# Substitutions in a nanobody modelled against an Aliivibrio STAS domain protein

Target, a STAS domain-containing protein from Aliivibrio: MPVMDLCEAKADEIQFNGALDRETVPNIWNKLTKWKPNTTQVKVDLAHVNRIDSAGLVLLLHLIEHAKSKNCHIMLTFVPNQLITLIELSNVESLFADHLNNAKVE

Starting nanobody (VHH): QVQLVESGGGLVQAGGSLRLSCVVSGSIKYLNTMGWYRQAPGKQRELVAAIDASGDTKYVDSVKGRFTISKDNAKKTVYLQMNSLKPEDTADYFCNLQVIGDRIKAVWGQGTQVTVSS

Modelled complex:
């Protein structure tokens, strides 16, 4: 049986598994440039991401822009705390704000 | 300033149940992923359960079927129902919350101790 890929792309969901870092991002991105969404919104499930660095942050920004060019809005789900920290430290909250699955309180 | 207050920990015999609560206080507009983590002495903190804003849940395999994470957005509260407790569940349990206001940040509680005796 094939080993589960670092990136599994479906019609309405993309799942990342393992590391999103300098070592893994080039191969993942090469796969994602060939991915074509067939819906106007796709969930990106990050629950199984165990490591993310600045290369991973950039990958997600590129994915957001890639989907937008195809009239598809990315929603990030189960965002790891490491990514929250990277977004905060890089001052890019505005680039992610519309892509986080949020629940209003008040 | 956002604060998290956990409660519900304590000493319980194996097979017993506890319900942890995590109440969020402070001025916040949106909540994102919420979770419970645990840390046994000498070990790294590990994810136990997470719930996203839509209500979808994830669990570590060792607690599936025994623990249930839930939330009440109106009360700004996240719960962890822990059933069929085992001695290996003994740990400090921490609530973690991703909050969105002027800035995005992850906030941690101070923890609540769960001790499961055999």
């Amino acid at each position: 049986m094939p080993v589960m890929d670092l990136c599994e792309a479906k019609a309405d969901e993309i799942q990342f598994n393992g590391a999103l870092d300098r070592e893994t991002v080039p191969n993942i991105w090469n796969k994602l440039t060939k991915w074509k969404p067939n819906t106007t919104q796709v969930k990106v499930d990050l629950a199984h991401v165990n490591r993310i660095d600045s290369a991973g942050l950039v990958l997600l920004l590129h994915l957001i822009e890639h989907a937008k060019s195809k009239n598809c809005h990315i929603m990030l789900t189960f965002v790891p705390n490491q990514l929250i920290t990277l977004i905060e430290l890089s001052n890019v909250e505005s680039l992610f704000a519309d892509h986080l699955n949020n629940a209003k309180v008040e | 300033q956002v604060q998290l207050v956990e409660s519900g920990g304590g000493l319980v015999q194996a097979g017993g149940s506890l319900r942890l609560s995590c109440v969020v206080s402070g001025s916040i507009k949106y909540l994102n992923t919420m979770g419970w983590y645990r840390q046994a002495p000498g070990k790294q903190r590990e994810l136990v359960a997470a719930i996203d804003a839509s209500g979808d849940t994830k669990y570590v395999d060792s607690v599936k079927g025994r623990f249930t994470i839930s939330k009440d957005n109106a009360k700004k509260t996240v719960y962890l129902q822990m059933n069929s407790l085992k001695p290996e569940d003994t740990a400090d349990y921490f609530c973690n919350l991703q909050v969105i206001g002027d800035r995005i940040k992850a906030v941690w509680g101070q923890g609540t101790q769960v001790t499961v005796s055999s």

The site comprised the target's strand and loop around Phe78, the helical surface from Asn81 to Glu93, and the tail from Leu100 to Val105. Initially, the binder's CDR1 lay along the tail, CDR2 surrounded Phe78, and CDR3 met the helices. Numbering is sequential along each chain rather than by an antibody scheme.

All structures were models, and every effect on binding was computed rather than measured. Each design was built on and compared with the working design, the best so far.

## 1. N32S and S54R

N32S with S54R scored about level with the starting design. Binder Ser32 gained a hydrogen bond to the backbone of target Asn101, but binder Arg54 lay near the like charge of target Lys43, and binder Thr33 lost its bond to target Val79. Gains and losses may have cancelled.

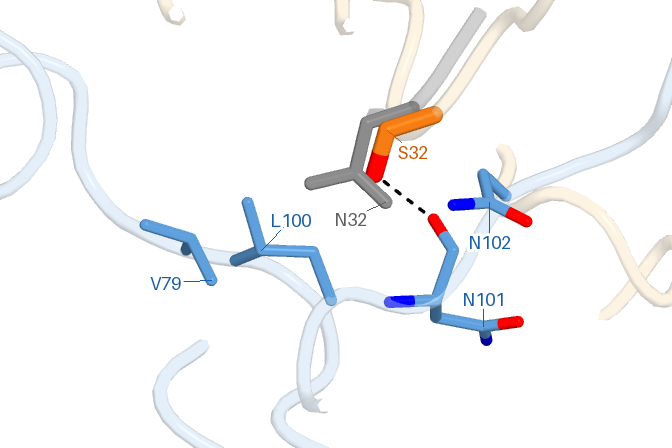
N32S beside target Val79, Leu100, Asn101 and Asn102, with the old side chain gray, the new one orange and target residues blue. Here and below, any dashes link polar atoms that lie close in one sampled model; the description keeps to bonds found in a majority of the models.

## 2. D52Y

D52Y scored far below the working design. Binder Asp52 had packed against target Phe78, whereas the variant could not be placed reliably. An aromatic ring was probably too bulky for this spot.

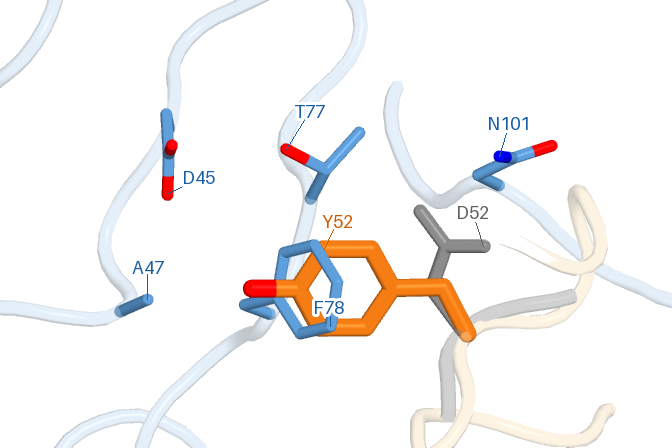
D52Y laid onto the earlier design's pose, near target Thr77 and Phe78.

## 3. D56Q

D56Q was computed to be roughly neutral. Binder residue 56 traded its salt bridge with target Lys43 for a hydrogen bond and stayed against target Phe78, suggesting that an uncharged polar partner could suffice.

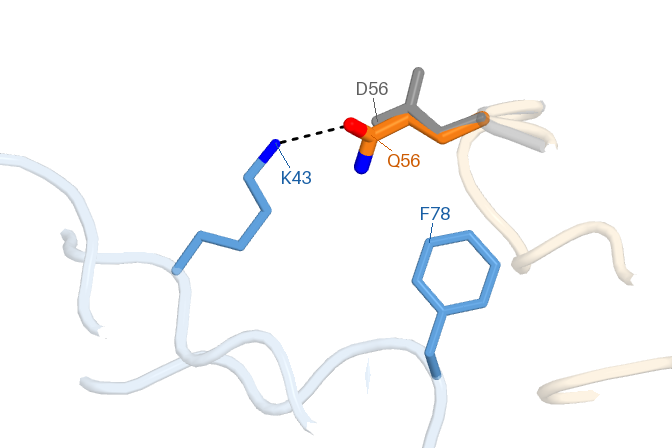
D56Q with target Lys43 and Phe78.

## 4. L31M and D52F

Together, L31M and D52F were computed to be strongly unfavorable, leaving no dependable binding mode. Binder Leu31 had bonded to target Ala103 through backbone atoms, which methionine also offers. Suspicion therefore fell on another ring at position 52, although L31M was not tested alone.

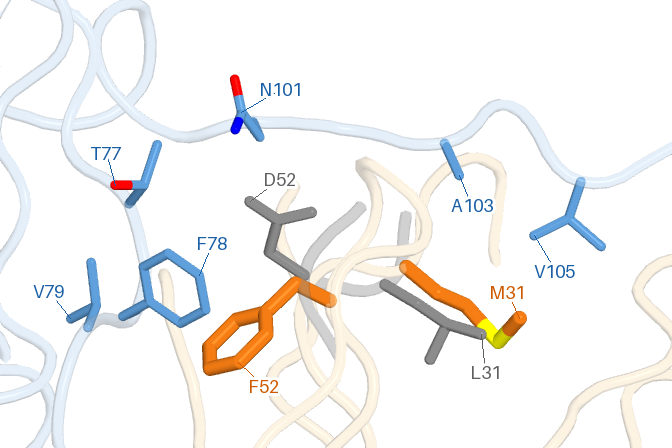
L31M and D52F near target Phe78, Ala103 and Val105.

## 5. A50W, Q98L and K105H

The design carrying A50W, Q98L and K105H scored far lower, and its placement was uncertain. Tryptophan may have crowded target Phe78, where binder Ala50 had fitted. Leucine could not reproduce the side-chain hydrogen bonding of binder Gln98, which had engaged target Val79 and Asn81. Binder Lys105 had made little contact.

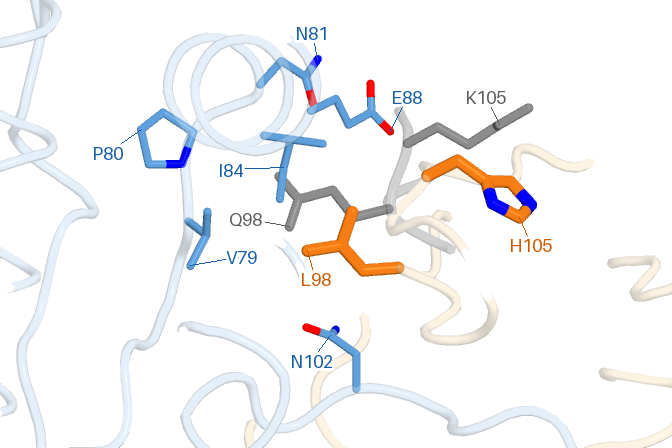
Q98L and K105H near target Val79, Asn81, Ile84 and Glu88.

## 6. K58T, I100V and R103K

K58T, I100V and R103K left the score essentially unchanged. Binder Thr58 still packed on target Ala47 and Phe78 without the salt bridge to Asp45, and binder Val100 rested on target Asn102. Binder Lys103 retained the salt bridge to target Glu93 but not arginine's hydrogen bonds to Glu88 and Asn91, so charge may have mattered most there.

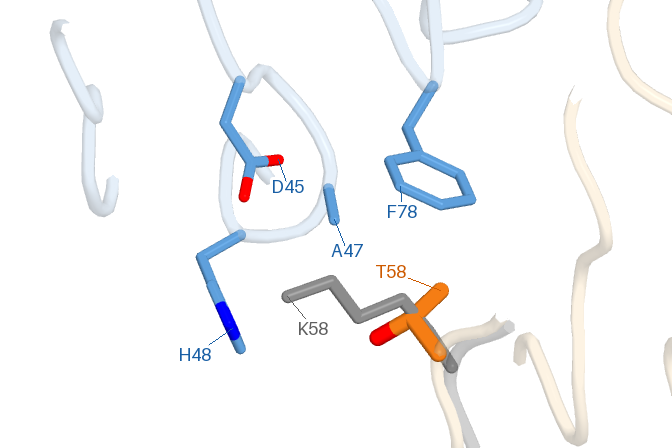
K58T with target Asp45, Ala47, His48 and Phe78.

## 7. N96S, Q98T and R103G

Combining N96S, Q98T and R103G proved highly unfavorable in the computation. No trustworthy complex emerged. Binder Asn96 and Gln98 had both bonded to target Asn81, and binder Arg103 had paired with target Glu93. Shortening all three probably removed too much of CDR3's polar attachment.

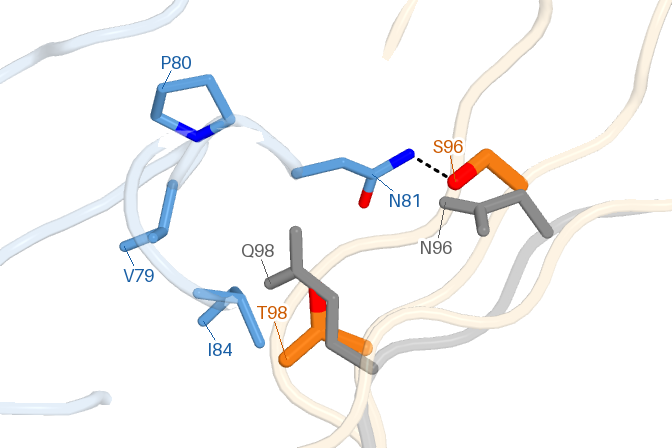
Q98T and N96S near target Val79, Asn81 and Ile84.

## 8. K29N and I104T

With K29N and I104T, the design scored far below the working design and lacked a reliable orientation. Binder Lys29 had bonded to target Val105 through its backbone, while binder Ile104 had packed on target Ile84 and Glu93. Smaller, polar threonine in a hydrophobic contact was the likelier, though unproven, cause.

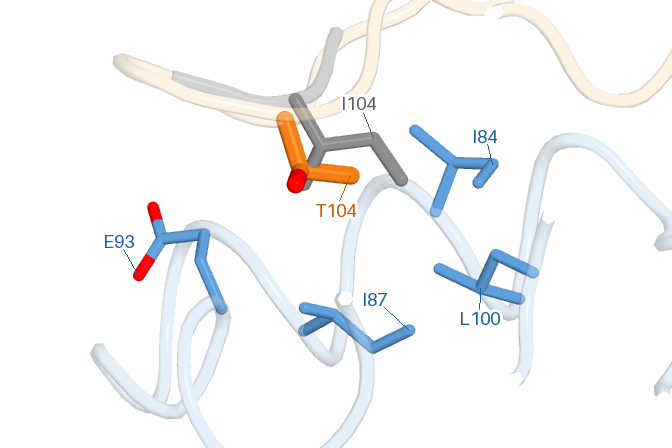
I104T among target Ile84, Ile87, Glu93 and Leu100.

## 9. S54R

S54R alone made no appreciable difference to the score. Binder Ser54 had only grazed target Asn101; arginine packed against it and formed a hydrogen bond, perhaps too exposed to contribute much. The starting sequence remained the working design.

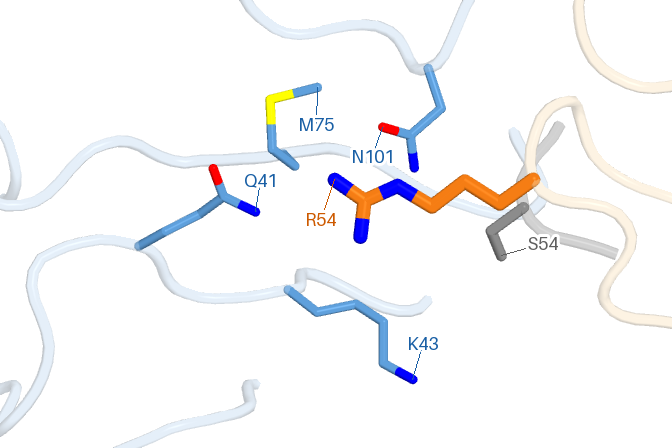
S54R near target Lys43 and Asn101.

## 10. T33Q

T33Q scored above the working design and was carried forward. Like threonine, binder Gln33 packed on target Phe78 and bonded to the Val79 backbone. New hydrogen bonds appeared elsewhere, from binder Asn32 and Ser54 to target Asn101 and from binder Tyr37 to target Asn81. Replacing the branched threonine may have let neighboring residues settle better.

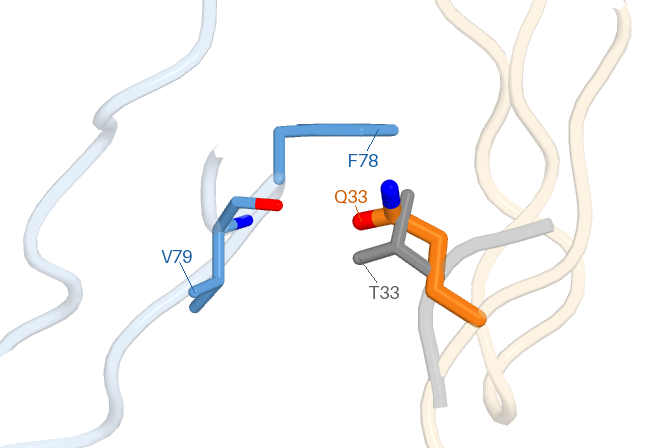
T33Q with target Phe78 and Val79.

## 11. K58H

K58H was computed to be favorable and joined the working design. Binder residue 58 gave up its salt bridge with target Asp45 while still packing on Ala47 and Phe78. A compact ring may have suited that surface better than flexible lysine, although no new contact explained the gain.

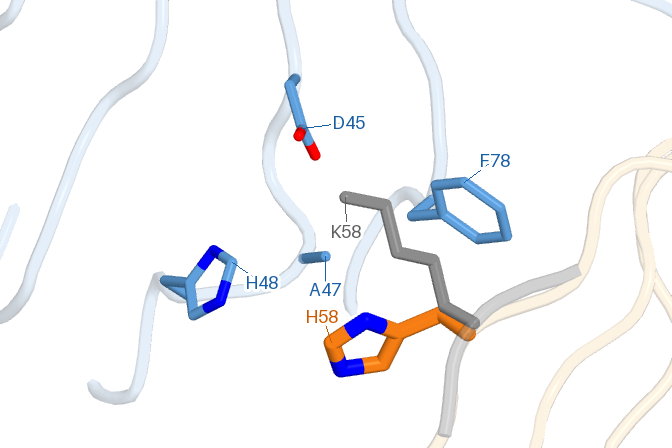
K58H with target Asp45, Ala47, His48 and Phe78.

## 12. A53Q, T57F and R103Y

A53Q, T57F and R103Y together scored below the working design. Binder Gln53 bonded to the backbone of target Leu76 but lost alanine's packing on Asn102 and Ala103, while binder residue 57 remained peripheral. Binder Tyr103 forfeited the salt bridge to target Glu93 and the bonds to Glu88 and Asn91. Either set of losses could have been responsible.

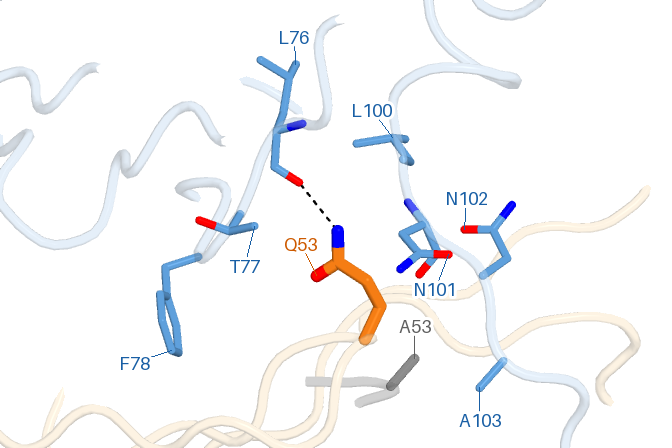
A53Q near target Leu76, Asn101, Asn102 and Ala103.

## 13. K29Y and N96S

The score held steady with K29Y and N96S. Binder Tyr29 preserved the backbone bond to target Val105, and binder Ser96 still bonded to target Asn81. This tolerance pointed toward Q98T or R103G as the problem in design 7.

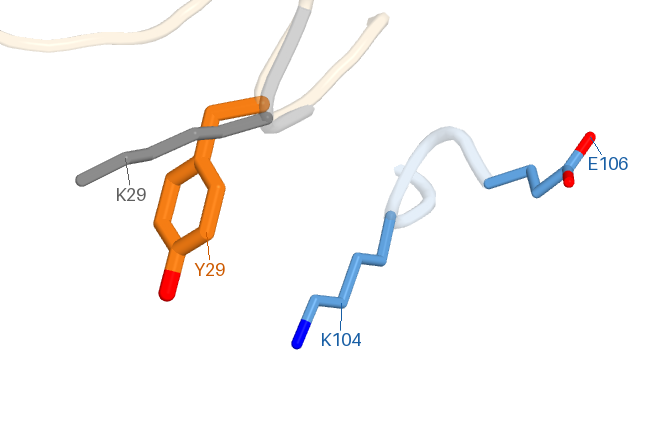
K29Y beside target Lys104 and Glu106.

## 14. D52T and D56E

D52T with D56E scored higher, and both were retained. Binder Thr52 kept the packing on target Phe78. Binder Asp56 had by then drifted almost out of contact; the longer glutamate restored its Phe78 packing and Lys43 salt bridge. Binder Ile104 also exchanged target Leu100 for Ile87 and Glu88. Greater reach plausibly helped, but the substitutions were not separated.

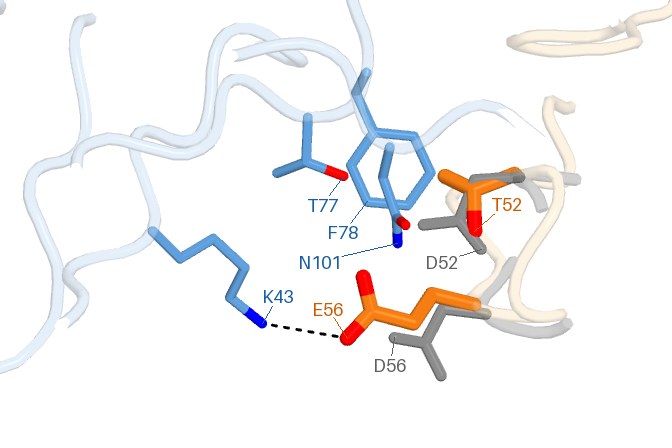
D56E and D52T near target Lys43, Thr77 and Phe78.

## 15. Y30F, T52L and H58F

Y30F, T52L and H58F were computed to be about neutral overall. Binder Phe30 matched tyrosine's packing on target residues 102–104, suggesting a dispensable hydroxyl. Binder Leu52 added contact with target Thr77 and binder Phe58 with target His48, while binder Ser54 lost its hydrogen bond. Position 52 thus accommodated a larger nonaromatic residue.

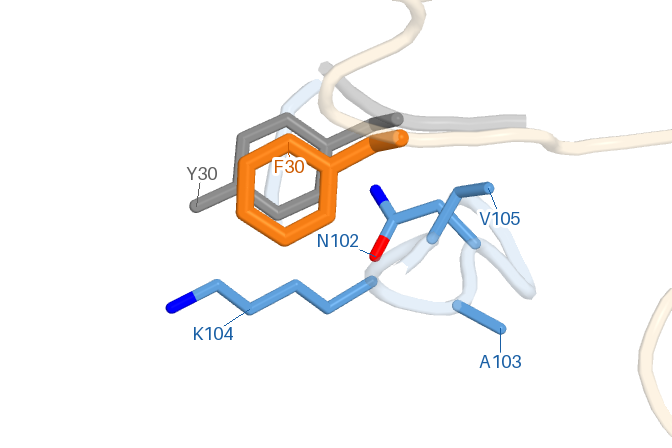
Y30F along target Asn102, Ala103, Lys104 and Val105.

## 16. K29E, H58R and A106P

The combination of K29E, H58R and A106P scored far lower. Binder Glu29 kept its backbone bond, binder Arg58 regained the salt bridge to target Asp45, and binder residue 106 shifted from target Asn81 to Ile84. Binder Ser54 and Ile104 lost contact with target Asn101 and Glu88, respectively. These modest changes did not explain the drop; proline may have strained CDR3.

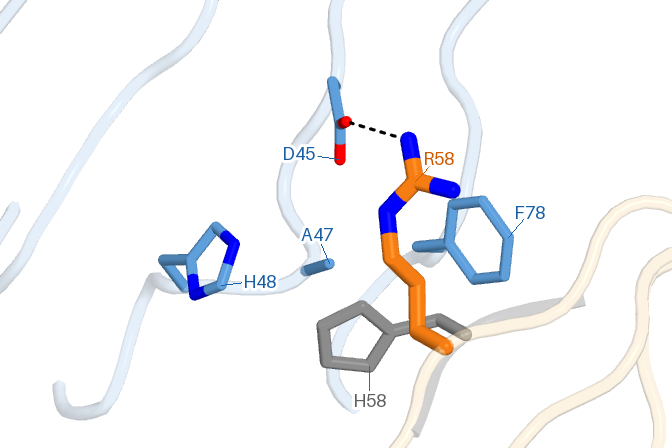
H58R with target Asp45, Ala47, His48 and Phe78.

## 17. N32I, V99Y and K105R

N32I, V99Y and K105R were computed to be favorable, and all entered the working design. Binder residue 32 still only brushed the tail, and residue 99 had no persistent contact. Binder Arg105 formed a salt bridge with target Glu88, which lysine had scarcely reached, while binder Ile104 lost its packing on target Ile87 and Glu88. The new charge pair was a plausible but unisolated source of the gain.

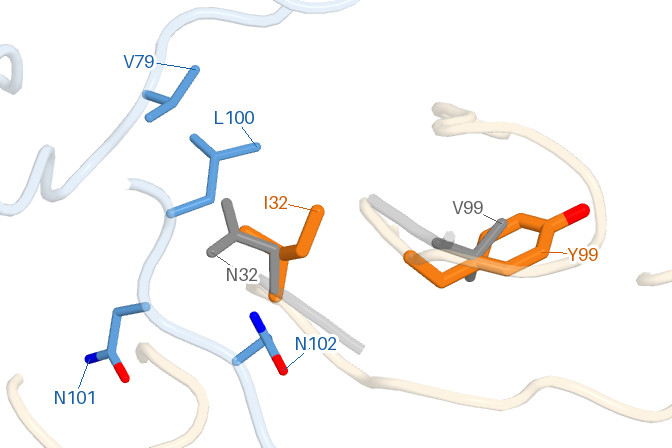
N32I and V99Y near target Val79, Leu100, Asn101 and Asn102.

## 18. Q33A

Q33A scored on a par with the working design. Binder Gln33 had packed on target Phe78 and bonded to the backbone of Phe78 and Val79, whereas alanine made no lasting contact. The earlier gain may therefore have owed more to removing threonine than to glutamine's bonds.

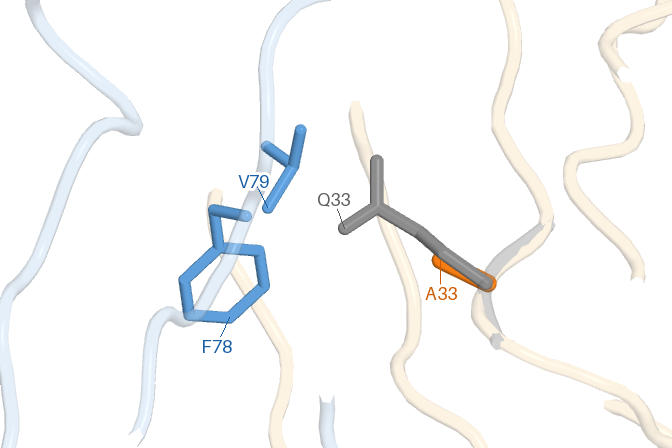
Q33A with target Phe78 and Val79.

## 19. L31Y, I32T and S54Q

L31Y, I32T and S54Q were jointly computed to be unfavorable. Binder Tyr31 kept the backbone bond to target Ala103 and packed on Val105, and binder Thr32 packed on target Asn101 and Asn102. Binder residue 54 moved its hydrogen bond from target Asn101 to the Asn102 backbone. The added contacts left the decline unexplained.

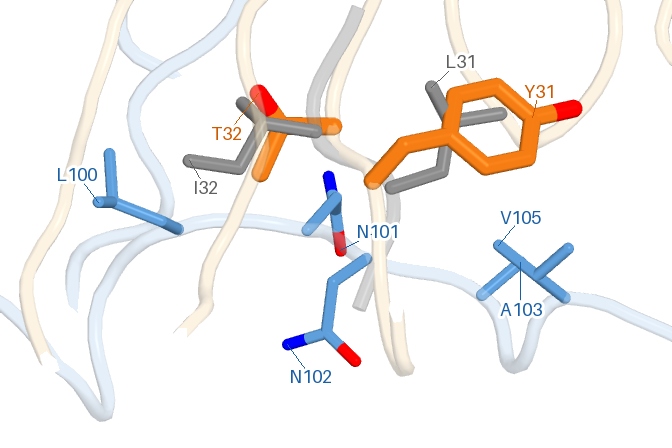
L31Y and I32T along target Leu100, Asn101, Asn102, Ala103 and Val105.

## The resulting design and the target's preferences

Design 17 was the best overall, scoring far above the start with a confidently predicted interface. It carried N32I, T33Q, D52T, D56E, K58H, V99Y and K105R.

Final sequence: QVQLVESGGGLVQAGGSLRLSCVVSGSIKYLIQMGWYRQAPGKQRELVAAITASGETHYVDSVKGRFTISKDNAKKTVYLQMNSLKPEDTADYFCNLQYIGDRIRAVWGQGTQVTVSS

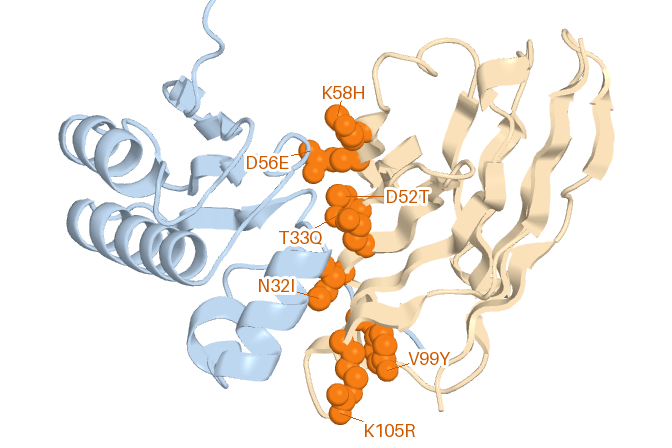
The whole final complex, with the target pale blue, the binder pale orange and side chains that differ from the start as orange spheres.

Around target Phe78, the predictions favored a small residue at binder position 50, a nonaromatic one at 52 and a ring at 58, with glutamate at 56 reaching target Lys43. Glutamine and alanine served similarly at 33. Along the target's tail, the models relied on backbone bonds from binder positions 29 and 31 and an aromatic ring at 30.

On the helices, the predictions favored hydrogen-bonding residues at binder positions 96 and 98 for target Asn81, hydrophobic isoleucine at 104 against target Ile84, and positive charges at 103 and 105 for target Glu93 and Glu88.

The clearest thing to avoid was an aromatic ring at binder position 52. Tryptophan at 50, replacement of Gln98, loss of charge at 103, threonine at 104 and proline at 106 also accompanied poorer predictions, though only in combinations. Extra contacts alone did not reliably improve predicted binding.